# Mutating a minibinder against a Knr4/Smi1-like protein

The binder covered a patch of methionine, isoleucine and aromatic side chains, carried largely on loops and accompanied by several charged residues. This surface belongs to a Knr4/Smi1-like domain-containing protein from Bacteroidota. All structures and binding effects described here were computed, and none was measured.

Target sequence: MIHLRIDKIKEKWASENIKLSPPATRKAIKVFEEIIDFHFSDDFKEFYLNLDGFADWDWTKNMFSIWPLARILEEYHNENDKSFIVFADYMINAHHIGFVKGKNGIFKNTDEMPVKIANTFSEAIFLIHIDADILY

Starting minibinder, 84 residues: NEEELRRLYERQLREKEEVARENLGLTEAELAEIRADYERFFERAAAVLRTTRRSPAWIELLIRQVDETFDRYLDDIAEAARRA

Predicted structure:
């Protein structure tokens, strides 16, 4: 079981000069759930209530970007396939990381078939934090 | 294409090694670590190119992202060395 220390991860990211967005609101998350017909997990909501992803399309030293809610929604609307909800990418959309509607877990979507990389949102964030091999 | 990407990376690597050696005061051991990390970044980028087809515009953005990421990495190493 992975317990994500959001405050410690925010400190690490800030120390690496990654631009972080201010927290989202519970209302914004609820509106997004209604628009996309999807219920986010409690750990996802807790994360976004502490920070709304990276600002200015910024990225970690391993080239991962975690998306603010507005970008998640914008890209959801831009995609024909509404089953995949992206919240992060690698190397300017080379890989997408997100939820698949109707399935448990977090998936990496590279070409045509998503691959499960984590059981929970917090695990996915932790994998990005430690630069885990499964992300590649 | 992948050959063009490799040539650009090799040129940029040489330029950054010269700057690091002369201007940042890095040791040969630190430079060897930087070289290994840069090669790892390049290998990851090349693997992406092999698994997906990308436009020339996207490839240019990728090169810029890798280059900027490497500059941030060099700056962090130099800063850590000065504090030690």
């Amino acid at each position: 079981m992975i317990h994500l220390r959001i405050d410690k991860i925010k400190e690490k990211w800030a120390s690496e000069n990654i631009k972080l967005s201010p927290p989202a609101t519970r209302k914004a998350i609820k509106v997004f759930e209604e628009i996309i017909d999807f219920h986010f997990s409690d750990d996802f909501k807790e994360f976004y209530l502490n920070l709304d992803g990276f600002a200015d399309w910024d990225w970690t030293k391993n080239m991962f970007s975690i998306w603010p809610l507005a970008r998640i929604l914008e890209e959801y609307h831009n995609e024909n396939d509404k089953s995949f909800i992206v919240f992060a990418d690698y190397m300017i959309n080379a890989h997408h990381i997100g939820f698949v509607k109707g399935k448990n877990g977090i998936f990496k979507n590279t070409d045509e078939m998503p691959v499960k990389i984590a059981n929970t949102f917090s695990e996915a964030i932790f994998l990005i934090h430690i630069d885990a091999d499964i992300l590649y | 294409n992948e050959e063009e990407l490799r040539r650009l990376y090799e040129r940029q690597l040489r330029e950054k090694e010269e700057v690091a050696r002369e201007n940042l005061g890095l040791t040969e051991a630190e430079l060897a670590e930087i070289r290994a990390d840069y090669e790892r970044f390049f290998e990851r980028a090349a693997a992406v190119l092999r698994t997906t087809r990308r436009s020339p515009a996207w490839i240019e953005l990728l090169i810029r992202q890798v280059d900027e990421t490497f500059d941030r990495y060099l700056d962090d190493i130099a800063e850590a060395a000065r504090r030690a």

The binder met the target mainly through helices 2 and 3. Its F41, A45, V48, W58, L62, Q65 and V66 covered target M63, M91, I92 and A94, while its R44 and R72 formed salt bridges with target D131 and D58, respectively. Each design mutated the reference, meaning the best binder so far, and was compared with it.

## R44W

R44W, in helix 2, was predicted to bind worse than the starting design. The arginine had paired with target D131 and both hydrogen-bonded to and rested against Y136. Tryptophan cannot form a salt bridge, a plausible cause, although the variant could not be placed reliably on the target.

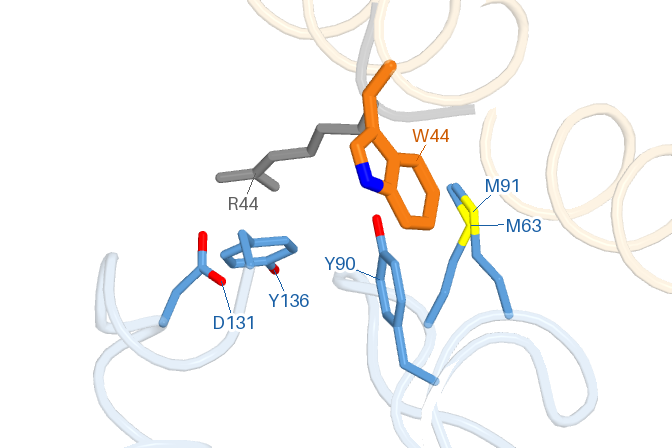
R44W overlaid on the earlier pose, with the old side chain gray, the new one orange, and target residues, including D131 and Y136, blue. Dashes in these pictures mark polar contacts in a single prediction; the discussion ignores those that don't recur across predictions.

## R54F

Predicted binding was about the same with R54F, in the loop between helices 2 and 3. A hydrogen bond to the backbone of target A94 gave way to a glancing contact. Binder R44 traded its hydrogen bond to target Y136 for a salt bridge with D133, and binder V48 shifted from target A94 to Y90 and M91. Gains may have offset losses, and the mutation was not kept.

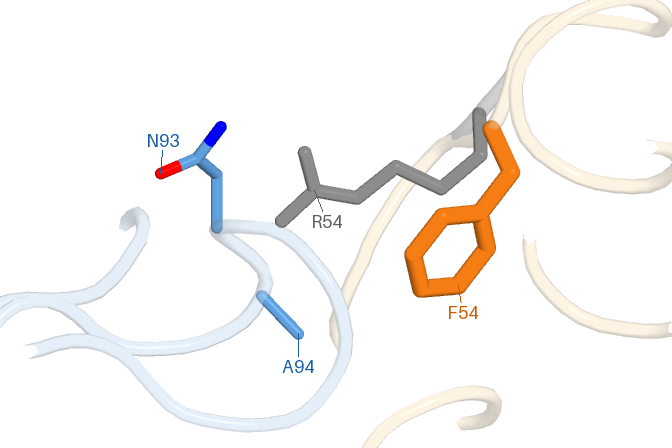
R54F beside target N93 and A94.

## R40H

The helix 2 mutation R40H was computed to be neutral and was set aside. Both side chains only grazed target D131, suggesting a peripheral position. Binder V48 lost its contact with target A94 at no evident cost.

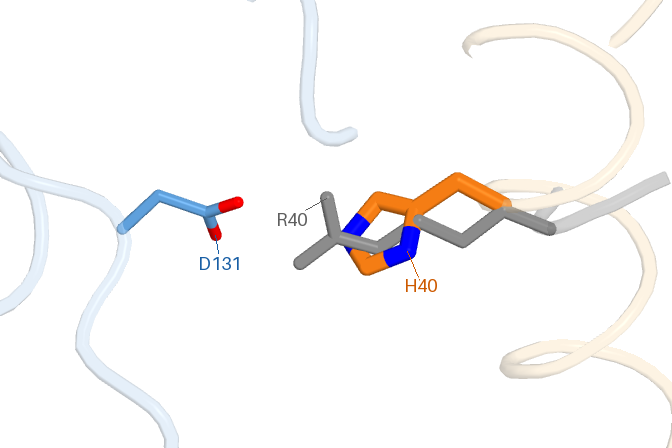
R40H near target D131.

## R44Y

R44Y was computed to be unfavorable, and no dependable bound arrangement emerged. Tyrosine can donate a hydrogen bond but, like tryptophan, lacks the positive charge that had complemented target D131.

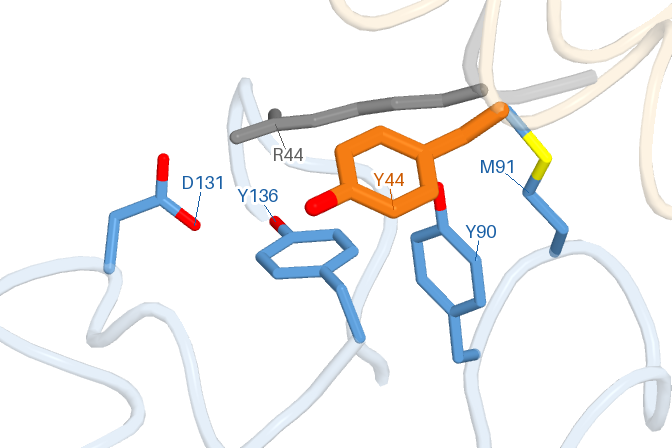
R44Y overlaid on the earlier pose, with target Y90, M91, D131 and Y136.

## E15R

Reversing a helix 1 charge with E15R left predicted binding essentially unchanged. Neither residue made lasting contact with the target, and the starting design remained the reference.

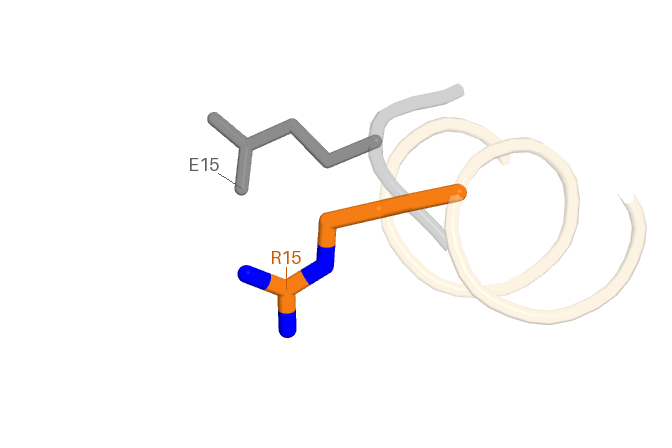
E15R, with no target residue close enough to draw.

## F41L

The design carrying F41L, in helix 2, was predicted to bind better and became the reference. Leucine preserved the phenylalanine's contact with target M63, while binder V48 gained contact with target M91. A smaller side chain that was still hydrophobic may have let the helix settle more comfortably against the methionines.

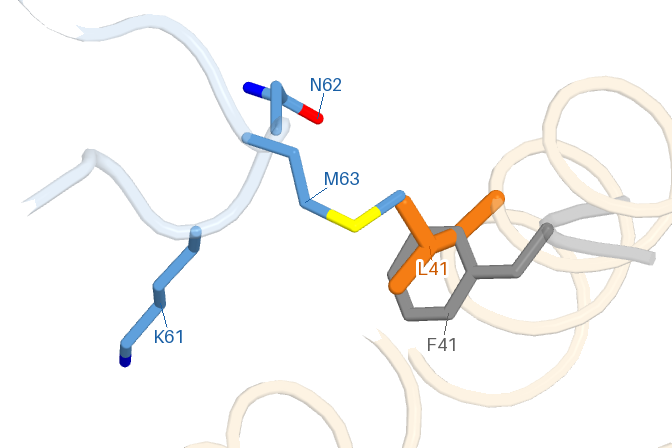
F41L beside target K61, N62 and M63.

## Q65L

In helix 3, Q65L was computed to be unfavorable relative to the F41L reference. Glutamine had lain against target W59, M63 and I92. Leucine kept these neighbors and added M91, but binder V48 lost its contact with target A94. The extra local contact may have come at the expense of fit elsewhere.

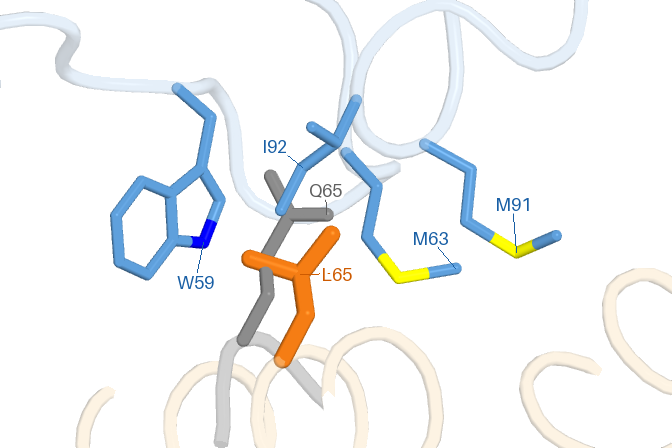
Q65L among target W59, M63, M91 and I92.

## Y73R

Y73R, also in helix 3, was computed to be favorable, making F41L/Y73R the reference. Tyrosine had leaned on target K61, whereas arginine had no consistent partner in this model. New hydrogen bonds appeared elsewhere, from binder R44, W58 and D76 to target N62, the M91 backbone and N17, respectively. These may have outweighed the contacts that binder V66 and R72 lost with target M63 and W59, which would make the benefit indirect.

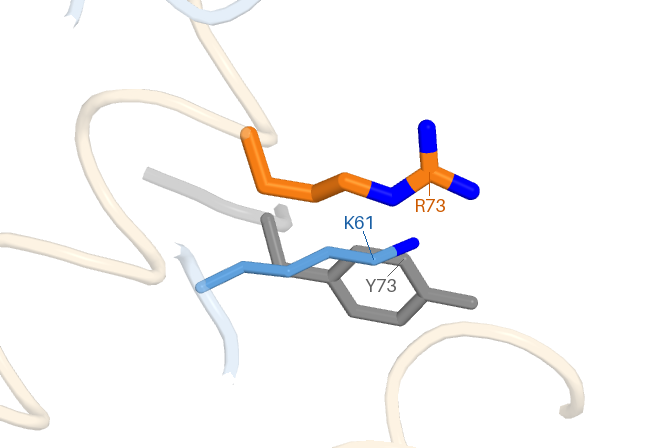
Y73R near target K61.

## L61Y

With L61Y in helix 3, the binder was predicted to bind far worse. Leucine had only brushed target I92, and the tyrosine variant had no trustworthy pose. So light a contact does not explain the loss, though there may have been too little room for the ring.

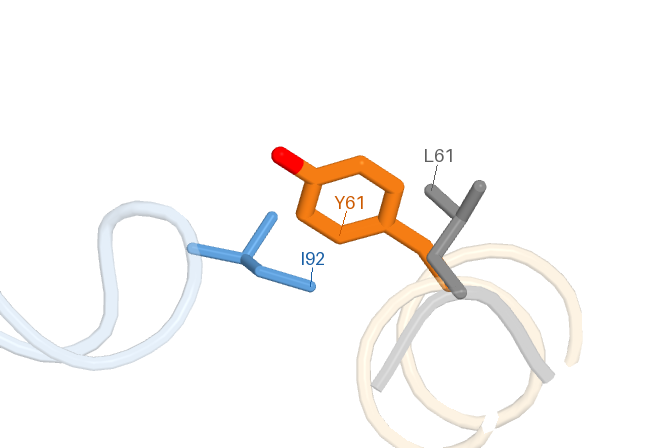
L61Y overlaid on the earlier pose, with target I92.

## R44Y on the F41L/Y73R background

Repeated on this reference, R44Y was computed to be strongly unfavorable. The arginine now had a hydrogen bond to target N62 alongside its links to D131 and Y136, so there may have been more to lose. Again, the variant could not be positioned with confidence.

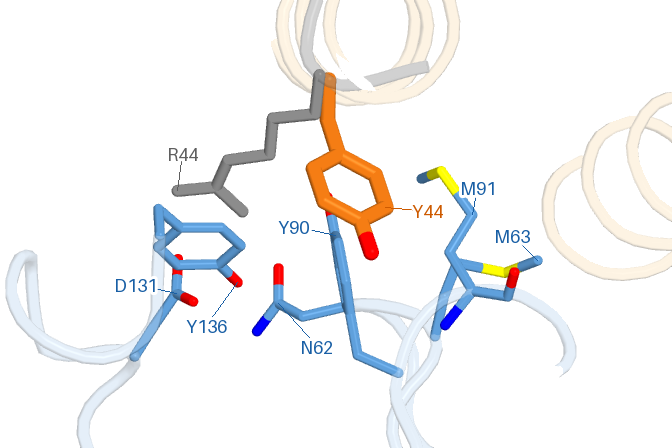
R44Y overlaid on the earlier pose, with target residues including N62, D131 and Y136.

## Q65F

Q65F made little difference to predicted binding and was not carried forward. Phenylalanine met the same target residues as glutamine: W59, M63 and I92. Binder L61 gained contact with target I92, but binder R73 came close to the similarly charged target K61, and the two effects may have cancelled.

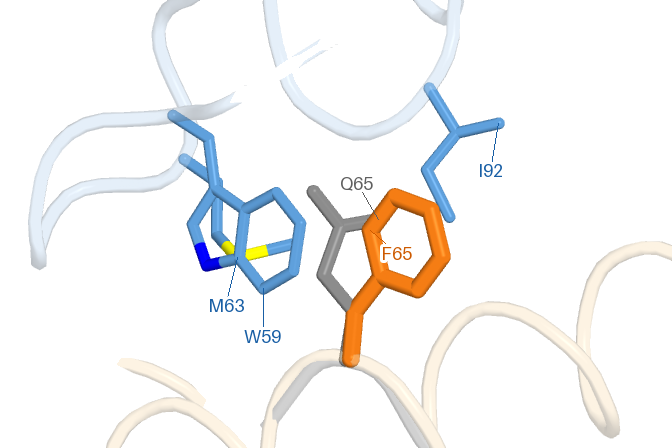
Q65F among target W59, M63 and I92.

## L41E

Far worse binding was predicted for L41E, which yielded no reliable complex. In this reference, the leucine lightly touched target K61, N62, M63 and M91. Phenylalanine and leucine had both been accommodated here, so the likely problem was the cost of stripping water from a charged group beside the methionines.

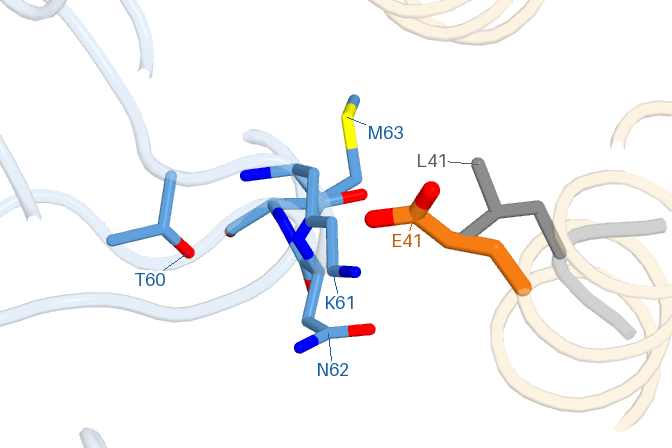
L41E overlaid on the earlier pose, with target T60, K61, N62 and M63.

## R44A

The R44A design was predicted to bind worse. Alanine gave up the polar links to target N62, D131 and Y136 and only skimmed Y90 and M91. Binder A45 and W58 also lost contact with target M91, although helix 3 gained contacts with target W59 and M63. Since small and large replacements both fared poorly, the loss of arginine's own interactions probably mattered more than crowding.

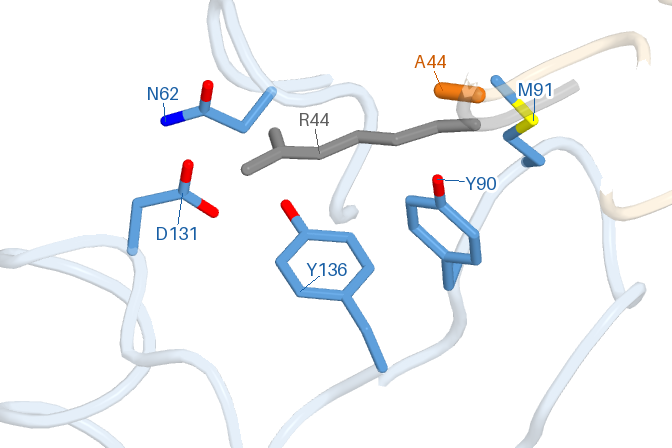
R44A with target N62, Y90, M91, D131 and Y136.

## V48L

V48L, in helix 2, was computed to be unfavorable. Valine had rested on target A94, and leucine reached Y90, M91 and H95 as well. However, binder W58 lost its packing and backbone hydrogen bond with target M91. The larger side chain may have displaced this neighbor, a cost that new contacts from binder V66 and R72 apparently did not repay.

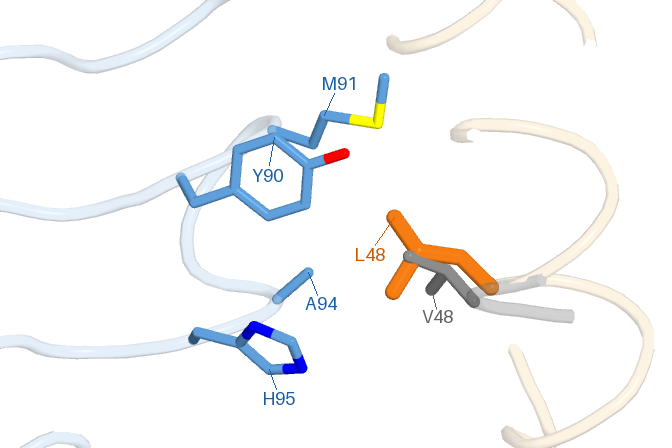
V48L against target Y90, M91, A94 and H95.

## V48M

Worse binding was also predicted for V48M. Methionine reached the same target residues as leucine had. Binder W58 again lost its hydrogen bond to the target M91 backbone and shifted from I92 toward A94, while binder R44 lost its bond to target N62. Together, the two mutations suggested that compact valine suited the surrounding interface better than longer side chains.

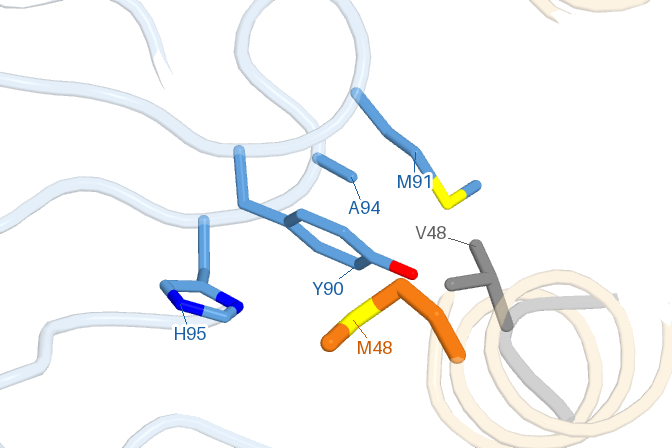
V48M against target Y90, M91, A94 and H95.

## L62A

Trimming a helix 3 side chain with L62A was computed to be favorable, and F41L/L62A/Y73R became the reference. Leucine had pressed against target M91, whereas alanine lay only lightly against M91 and I92. Binder V66 and T69 gained contact with target M63, and binder R44 exchanged its hydrogen bond to target N62 for a salt bridge with D133. Although binder W58 lost some contacts, removing bulk may have seated the helices better overall.

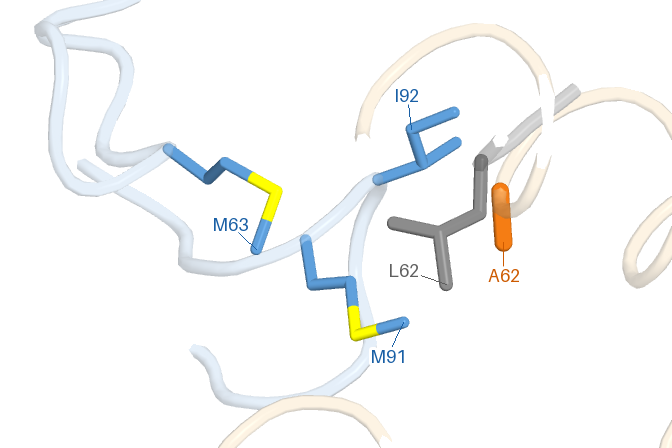
L62A beside target M63, M91 and I92.

## L74F

The design with L74F, in helix 3, was predicted to bind far better, and the mutation joined the reference. Neither side chain touched the target consistently, so the contacts do not explain the gain. An effect on the binder's own packing is possible but remains conjecture.

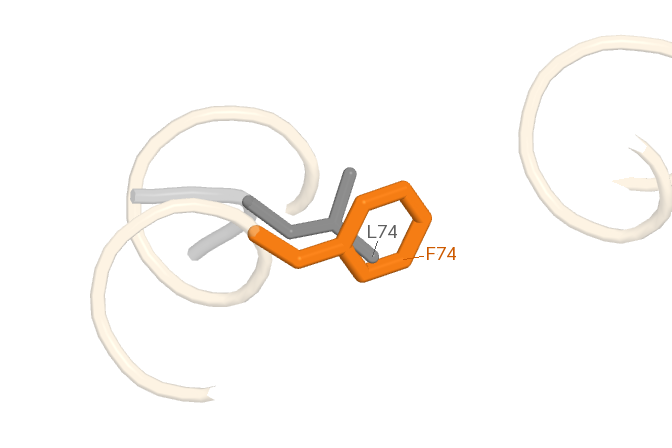
L74F, with no target residue close enough to draw.

## W58I

W58I, early in helix 3, was computed to be highly unfavorable. Tryptophan had covered target M91 and A94 and hydrogen-bonded to the I92 backbone. Isoleucine, which has neither the broad ring nor its NH donor, only grazed I92 and N93, and binder V48 lost contact with target A94. New contacts, including those from binder R53 and R54 to target D111, apparently could not compensate.

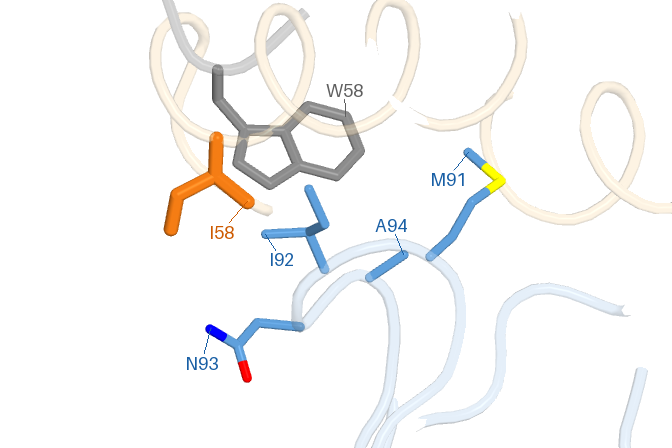
W58I beside target M91, I92, N93 and A94.

## Q65Y

The Q65Y design was predicted to bind far worse. Tyrosine retained the contacts with target W59, M63 and I92, but binder A45 lost a backbone hydrogen bond to target Y90, and binder A62 lost contact with target M91. Size alone is a doubtful explanation, because phenylalanine had been tolerated. The added hydroxyl or the changed reference could have made the difference.

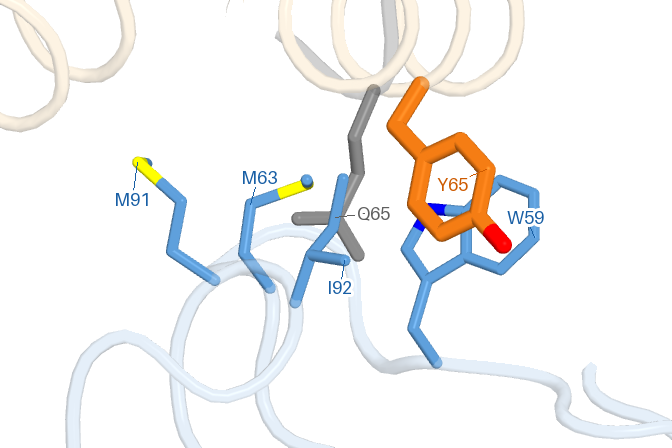
Q65Y among target W59, M63, M91 and I92.

## F41L/L62A/Y73R/L74F

The best design combined F41L/L62A/Y73R/L74F. It was predicted to bind far better than the starting binder, and its interface was modelled with confidence. In this complex, binder R73 did have partners, hydrogen-bonding to target N62 and the K61 backbone, while binder D76 formed a salt bridge with target K61.

Final sequence: NEEELRRLYERQLREKEEVARENLGLTEAELAEIRADYERLFERAAAVLRTTRRSPAWIELAIRQVDETFDRRFDDIAEAARRA

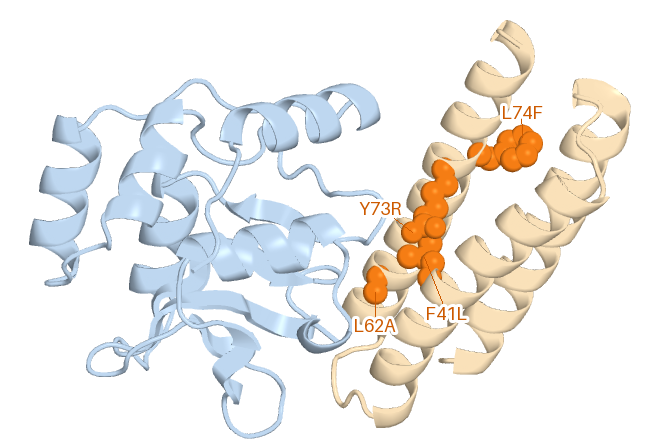
The final complex, with the target pale blue, the binder pale orange and the mutated side chains as orange spheres.

## What this target wants from a binder

The predictions favored arginine at binder position 44, facing target D131, D133 and Y136, and tryptophan at 58, covering target M91 and A94 while bonding to the I92 backbone. Every replacement tried at these positions was computed to be unfavorable.

Around target M63, M91 and A94, the models preferred modest hydrophobic side chains on the binder: leucine at 41, valine at 48 and alanine at 62. Nothing tried at binder position 65 improved on glutamine against target W59, M63 and I92. Arginine at 73 and phenylalanine at 74 were also favored, the latter without steady target contact. Binder E68, T69, R72 and D76 engaged the target loop from D58 to K61, but were never mutated.

The predictions argued against a negative charge at binder position 41, longer side chains at 48, tyrosine at 61, and leucine or tyrosine at 65. A side chain that touched more of the target was no guarantee of better predicted binding, so its effect on the rest of the interface deserved equal attention.